Mutational analysis of a nanobody against a YcgL domain protein

The target is the YcgL domain-containing protein NCTC12872_00483 from Gammaproteobacteria.

Target sequence: MICAIYRSSKKEGMYLYIEKKEDFSSLPEELLNSFGKPQFAMLFNLKGEKQLRIASNDEVLNTIKQQGFYLQVPPLPENLLNSLK

Starting nanobody, numbered sequentially along the chain: QVQLAESGGGLVQAGGSLRLSCAASGRSFLPLEMGWFRQAPGKERDFVAGIDLQVGRIYYADSVKGRFTITRDNYKNTLYLQMDSLKPEDTAVYYCKGVTINFYNLEYEPVWGQGTLVTVSS

Modelled complex:
């Protein structure tokens, strides 16, 4: 799968991965509103040799197949699972 | 949004094993992190084990290292906790917890399962 990657115009460090360039129809409307106008960054081959830096290629591929998009967030704060009430 | 459902709890003798399952479902999004907490009677919920699903990093509380193993099935959105060499002190209600992102404000939010009781008899 070759995916299209977009930067958030509103939230630094957030990226959207979708299967078809310019097809945002699988996104929840509230997510697209909060993400802002998507800024095209690149095409990426999830089945190629090159690996994503902060996400597993297989995790991204499976998530896109299941829900139609993948949202990459900045590295999570330390102990977020434990500290978030 | 996201819902978590635990299963696999029960009664087991000390030294025995159990495997807990936590199935994640929902309309909008998979969790960013998932993990297990437990609450013994009269105590607060304590962290047991967790995984950062974005990078795959796994964490264990010191009290369960070497005895408990967290695993996942990405295709079924299910988190497992294999509990071996169980002790009476492991008796607790075990809760699955996830970290999700709120799509209206992009803030992180917890989601909890309902819990599954594990009783370890001496």
């Amino acid at each position: 799968m070759i995916c299209a990657i977009y930067r958030s115009s509103k939230k630094e460090g957030m990226y959207l991965y979708i299967e078809k360039k310019e097809d945002f129809s699988s996104l929840p409307e509230e997510l697209l509103n909060s993400f802002g106008k998507p800024q095209f960054a690149m095409l990426f081959n999830l089945k190629g040799e090159k690996q994503l830096r902060i996400a597993s290629n297989d995790e991204v591929l499976n998530t896109i197949k299941q829900q139609g998009f993948y949202l990459q967030v900045p590295p999570l704060p330390e102990n977020l699972l434990n500290s978030l009430k | 949004q996201v819902q978590l459902a635990e299963s696999g709890g029960g009664l087991v003798q000390a030294g025995g094993s159990l495997r807990l399952s936590c199935a994640a479902s929902g309309r909008s999004f998979l969790p960013l992190e998932m993990g297990w907490f437990r609450q013994a009677p009269g105590k607060e919920r304590d962290f047991v084990a967790g995984i950062d699903l974005q990078v795959g990093r796994i964490y264990y509380a010191d009290s369960v290292k070497g005895r408990f193993t967290i695993t996942r099935d990405n295709y079924k959105n299910t988190l497992y906790l294999q509990m071996d060499s169980l002790k009476p002190e492991d008796t607790a209600v075990y809760y699955c917890k996830g970290v999700t992102i709120n799509f209206y404000n992009l803030e992180y939010e917890p989601v909890w399962g309902q819990g599954t009781l594990v009783t370890v008899s001496s």

All structures and binding effects described here are computed predictions, not experimental measurements.

The first variant is V55S, in CDR2, where the valine only grazes target I54. This mutation is predicted to strengthen binding, and the variant becomes the parent. The serine remains just as marginal, but binder R57 gains a salt bridge with target E78, while binder P110 leaves target K85. The benefit may be indirect, with a small polar residue letting the loop settle differently.

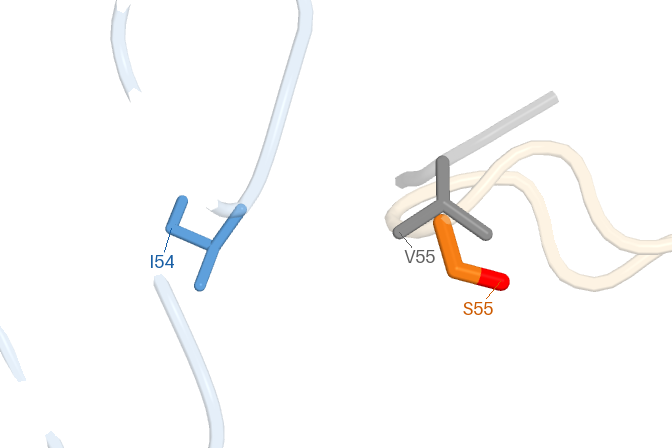
V55S beside target I54, with the old side chain in gray, the new one in orange and the target in blue. Each close-up shows one of several predicted models, with close polar atoms joined by dashes; the description keeps to bonds found in a majority of the models.

In S28L+P110V, the CDR1 serine brushes target Q67 and the CDR3 proline rests on target L84. Relative to the parent, the pair makes a far poorer predicted binder. The leucine reaches target P28 and E30, but the valine has no lasting contact. Binder Q54 also loses its hydrogen bond to the target V73 backbone, and the R57 salt bridge breaks, suggesting that the new packing displaces CDR2.

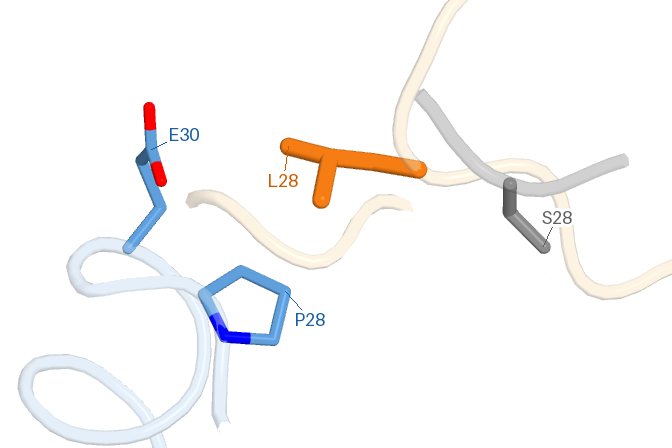
S28L with target P28 and E30, the old binder superimposed on the new pose.

F103W enlarges a CDR3 ring that lies against target P28, E30, L31 and F69, at a position whose backbone hydrogen-bonds to target S34. With tryptophan in place, modelled binding is weaker than for the parent. Only the F69 contact disappears, so the site probably fits a phenyl ring better than the bulkier indole.

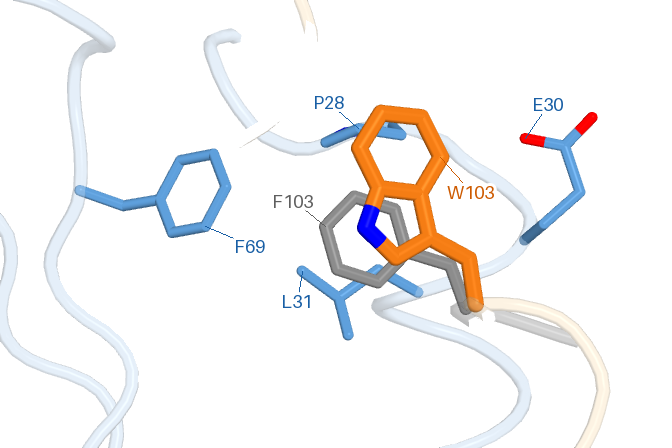
F103W among target P28, E30, L31 and F69.

S28T+E33M+I101W alters the peripheral serine, a CDR1 glutamate that touches target L76 and L81 and hydrogen-bonds to the L81 backbone, and a CDR3 isoleucine on target L71. Adding these mutations should make binding much weaker. The threonine is unengaged, the methionine meets target N79, L80 and L81, and the tryptophan shifts to target K11, M14, V73 and P74. Binder Q54, R57 and Y59 all lose contacts, perhaps because the large indole changes how the nanobody sits.

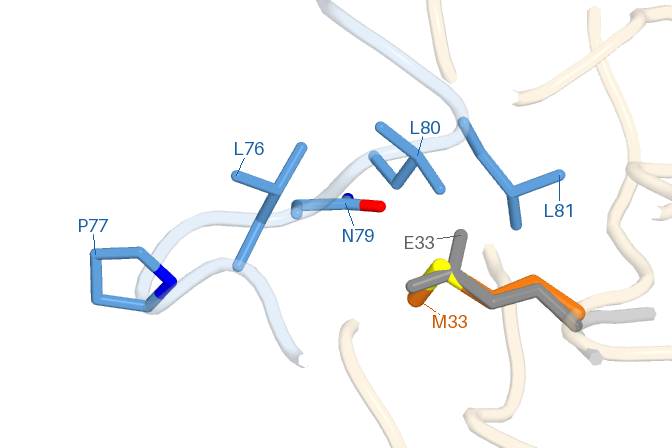
E33M with target L76, P77, N79, L80 and L81.

Y59V+G98D replaces a CDR2 tyrosine that covers target E78 and N79 and hydrogen-bonds to the N79 backbone, along with a CDR3 glycine just within reach of target L81. The pair weakens predicted binding. Neither new residue holds a contact, and the R57 salt bridge is lost. Valine is probably too short to stand in for the ring, and aspartate may be unwelcome near a leucine.

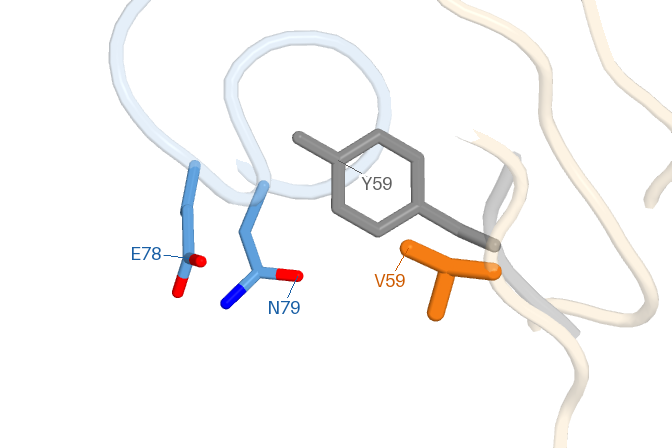
Y59V beside target E78 and N79.

G98H+Y104H changes the same glycine and a CDR3 tyrosine lying on target E30. Compared with the parent, this is a poorer binder in the model. Binder H104 still touches E30, and H98 finds no partner. The contacts do not explain the decline, although position 98 may have little room for a side chain.

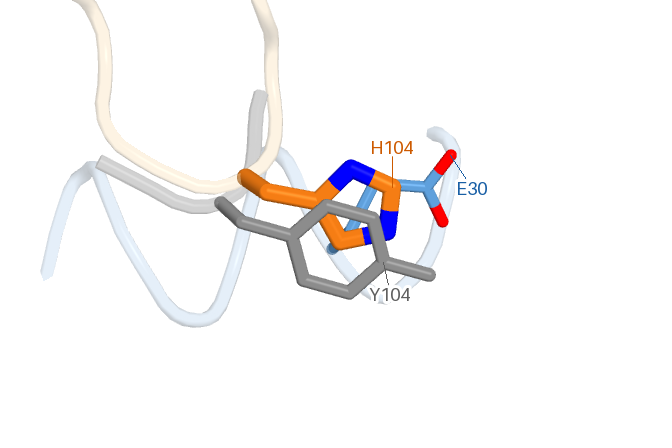
Y104H next to target E30.

R57K+Y108F makes conservative changes to the arginine paired with target E78 and to a CDR3 tyrosine on target L76 and L80. With both in place, computed binding is weaker. The phenylalanine keeps both leucine contacts, whereas the lysine hardly reaches E78. The lost salt bridge is the likelier cause, since lysine has the charge of arginine but lacks its reach and forked hydrogen-bonding group.

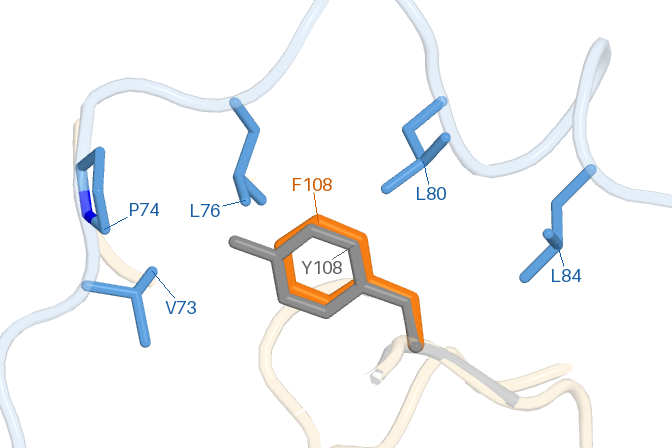
Y108F with target V73, P74, L76, L80 and L84.

I101V+Y104R+P110V changes the CDR3 residues resting on target L71, E30 and L84, respectively. Together they should weaken binding. The arginine forms a salt bridge with E30, but binder V101 only skims target V73, V110 disengages, and binder Y59 leaves target N79. An exposed ion pair apparently cannot repay the lost packing.

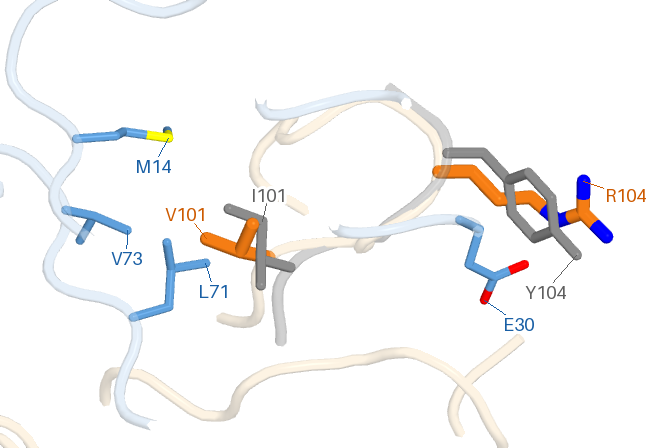
Y104R and I101V with target M14, E30, L71 and V73.

Y104N+L106V+Y108D removes the tyrosines on target E30 and on target L76 and L80, and shortens a CDR3 leucine that meets target K11, M14 and S34. These mutations greatly weaken predicted binding. No reliable binding geometry emerges, so new contacts cannot be assigned. Plausibly, CDR3 gives up too much nonpolar surface while presenting a charge to the leucines.

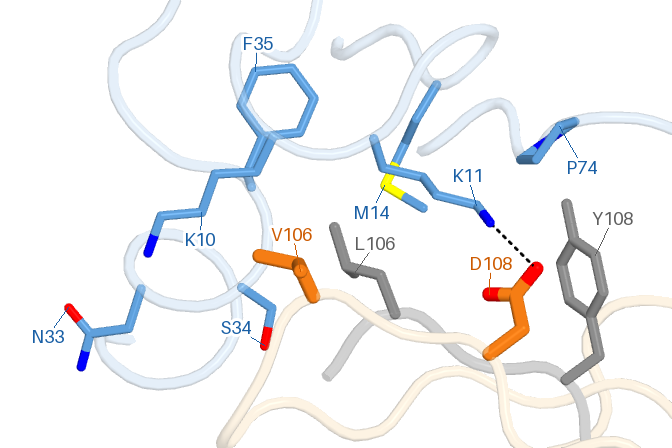
L106V and Y108D near target K11, M14, S34, F35 and P74.

R57P+I101Q again changes the binder residues facing target E78 and L71. Relative to the parent, the result is a much poorer predicted binder. Proline cannot form the salt bridge and may distort CDR2, where Y59 loses its hydrogen bond. The glutamine makes only glancing contact with target M14, L71 and V73, a nonpolar patch that probably suits an amide badly.

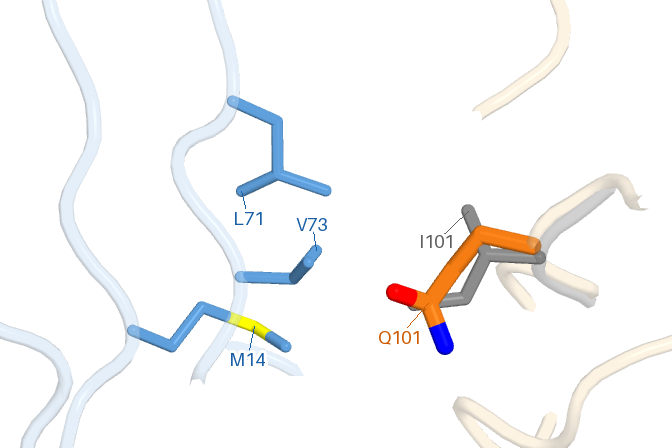
I101Q facing target M14, L71 and V73.

G35N+L53R+Y59W combines a CDR1 glycine near target L81, a CDR2 leucine at the fringe of target E59, and the tyrosine on target E78 and N79. With these changes, modelled binding is weaker than for the parent. The arginine pairs with E59 and the asparagine stays marginal, but the tryptophan moves onto L81. Binder E33 loses its hydrogen bond to that leucine and F37 its packing, which suggests crowding.

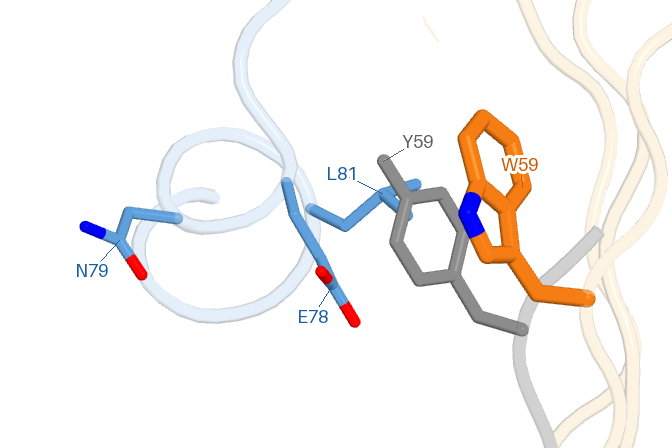
Y59W with target E78, N79 and L81.

I58L changes a CDR2 residue with no persistent target contact. This mutation should make essentially no difference to binding, and the parent is retained. The leucine is equally unengaged, as might be expected of an isomeric swap off the contact surface, though binder L30 gains a backbone hydrogen bond with target Q67.

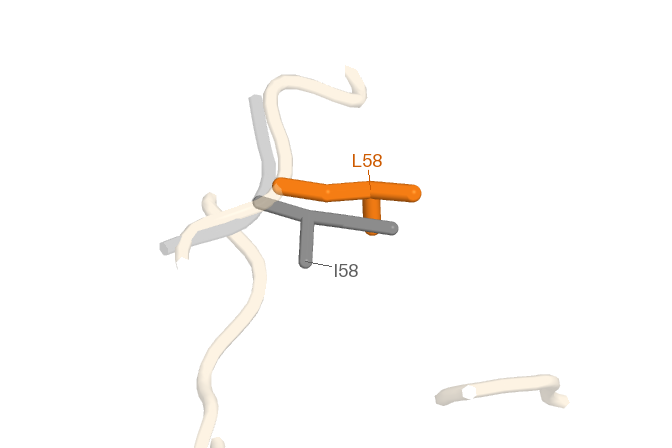
I58L, with no target residue close enough to be shown.

E33M+E107K replaces the glutamate on target L76 and L81 and a CDR3 glutamate that makes no stable contact. The pair strengthens predicted binding and joins V55S in the new parent. The methionine gives up the hydrogen bond but packs among target L76, L80 and L81, while the lysine stays free. Binder P110 regains target K85, and Y59 leaves target N79. A flexible nonpolar chain plausibly suits these leucines better than a carboxylate, though the mutations are not separated. The earlier loss involving E33M therefore probably came from its companions.

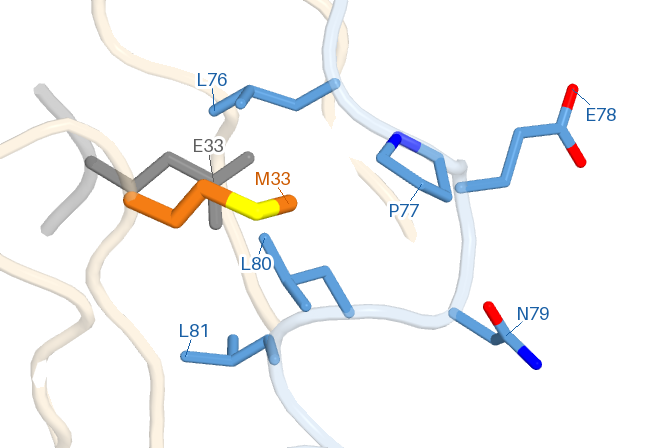
E33M beside the target segment from L76 to L81.

Q54N+I101S+F103Y alters the glutamine bonded to the target V73 backbone, the isoleucine now on target M14 and L71, and the phenylalanine reaching target F69. Against the new parent, this is a far poorer predicted binder. The model cannot place it with confidence. A shortened hydrogen-bond donor and new hydroxyls at largely nonpolar sites could all contribute.

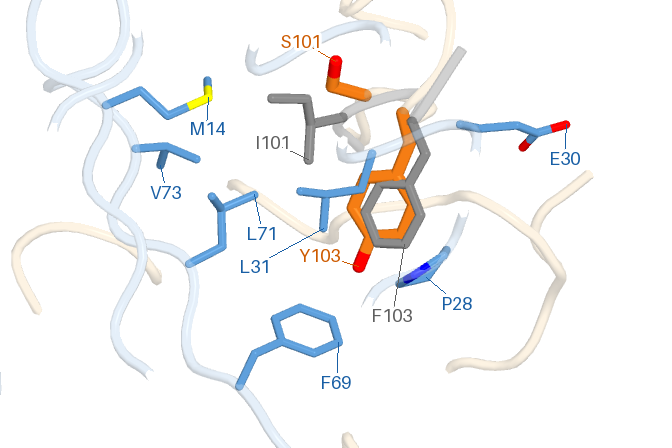
F103Y and I101S with target M14, P28, E30, L31, F69, L71 and V73.

Y108R changes only the tyrosine, which in this parent lies on target L76. With arginine in place, computed binding is much weaker. The arginine still touches L76, but binder F37, Y59 and I101 lose their contacts with target N82, E78 and L71, respectively. A charge in these hydrophobic surroundings seems to unsettle the wider interface.

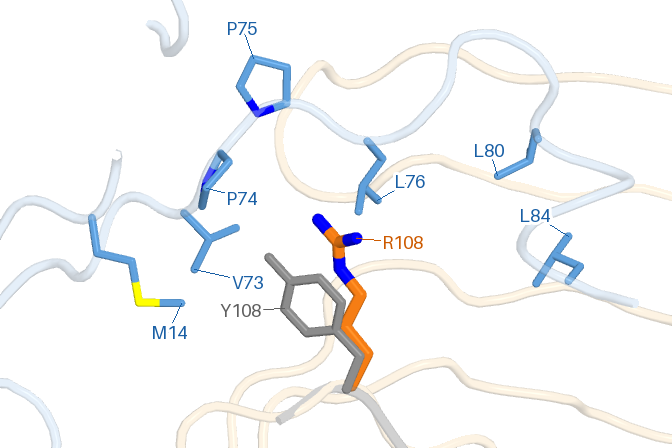
Y108R among target M14, V73, P74, P75, L76, L80 and L84.

R57T+K107E+P110V replaces the arginine paired with target E78, reverts the unengaged lysine, and removes the proline on target L84 and K85. Adding these mutations should weaken binding. Binder E107 forms a salt bridge with target K11, but the threonine loses E78, the valine merely brushes target L80, and binder Q54 loses its hydrogen bond. The new ion pair seems insufficient compensation.

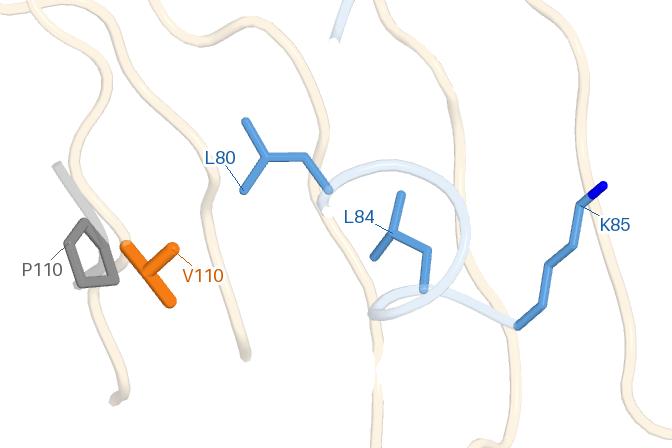
P110V near target L80, L84 and K85.

L32F+Y59K+F103H changes a CDR1 leucine on target V73 and L76, the tyrosine on target E78, and the phenylalanine reaching target F69. The combination weakens predicted binding. Binder F32 trades L76 for target L71, and the lysine scarcely meets E78 despite its opposite charge. The histidine, like tryptophan earlier, misses F69, again suggesting a specific fit for phenylalanine.

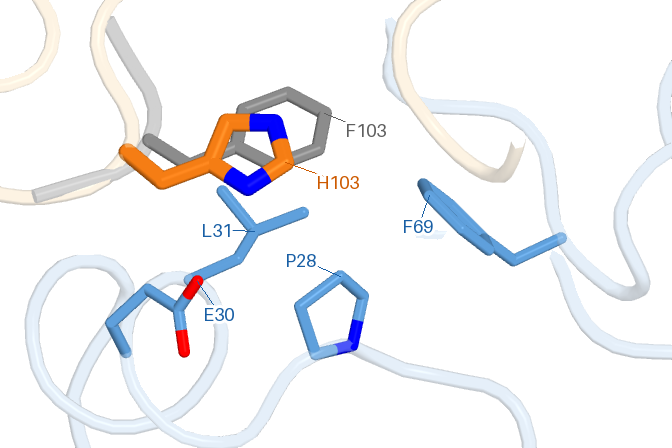
F103H among target P28, E30, L31 and F69.

F103A+Y108N removes the ring on target P28, E30, L31 and F69 and the ring on target L76. Relative to the parent, this makes a far poorer binder in the model. No dependable complex is obtained, consistent with these aromatic residues anchoring CDR3.

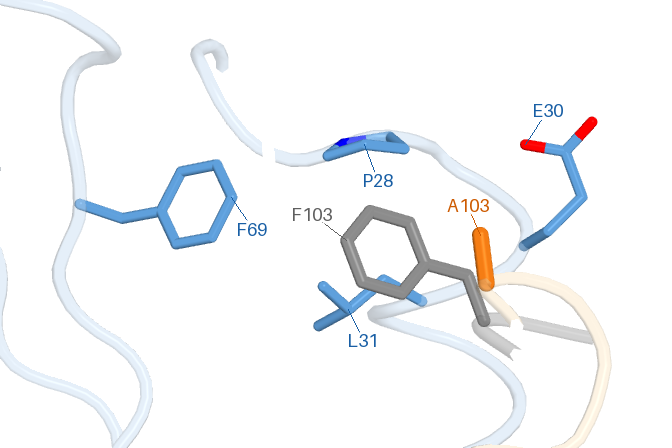
F103A with target P28, E30, L31 and F69.

L30F+L53Y+Y59F changes a CDR1 leucine that grazes target Q67 and L71, a CDR2 leucine now without steady contact, and the tyrosine on target E78. With these in place, predicted binding is stronger than for the parent, and all are kept. Binder F30 packs against target Q67, F69, Y70 and L71, Y53 brushes target E59, and F59 stays on E78. Binder Q54 gains packing on target A55 and V73 and a main-chain hydrogen bond with target S56. Filling the space at position 30 is a plausible source of the gain, although no variant isolates it.

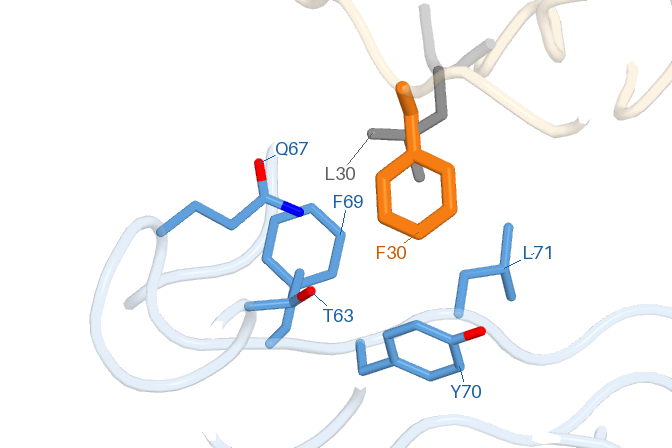
L30F with target T63, Q67, F69, Y70 and L71.

This variant is the best overall. It carries L30F+E33M+L53Y+V55S+Y59F+E107K and is predicted, with a confidently modelled interface, to bind far better than the starting nanobody.

Final sequence: QVQLAESGGGLVQAGGSLRLSCAASGRSFFPLMMGWFRQAPGKERDFVAGIDYQSGRIFYADSVKGRFTITRDNYKNTLYLQMDSLKPEDTAVYYCKGVTINFYNLKYEPVWGQGTLVTVSS

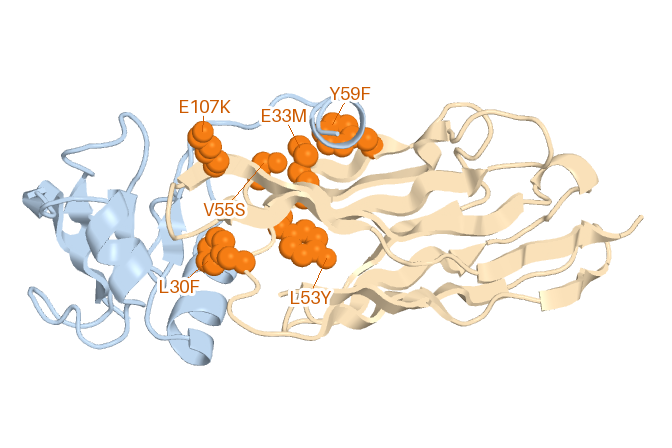
The final complex, with the target in pale blue, the binder in pale orange and side chains that differ from the start as orange spheres.

The predictions favor a binder that covers two largely hydrophobic regions of this target. Around target L31, F69 and L71, they favor phenylalanine at binder positions 30 and 103 and isoleucine at 101, with L106 nearby on target M14. Around target L76, L80, L81 and L84, they favor methionine at 33, an uncharged aromatic ring at 108 and proline at 110, supported by binder F37 and V99. Polar contacts complete the interface: binder Q54 and K97 hydrogen-bond to the target backbone, framework R72 and K76 pair with target E59, and target E78 takes arginine at 57 with phenylalanine or tyrosine at 59. A small polar residue suits position 55.

The predictions disfavor charged or small polar residues at 101 and 108, replacement of F103 or R57, and added salt bridges that come at the expense of packing. Variants that introduce tryptophan or replace G98 also fare worse. Most of these preferences are inferred from combined mutations, and only those for S55, for F103 over tryptophan and for Y108 over arginine rest on single changes.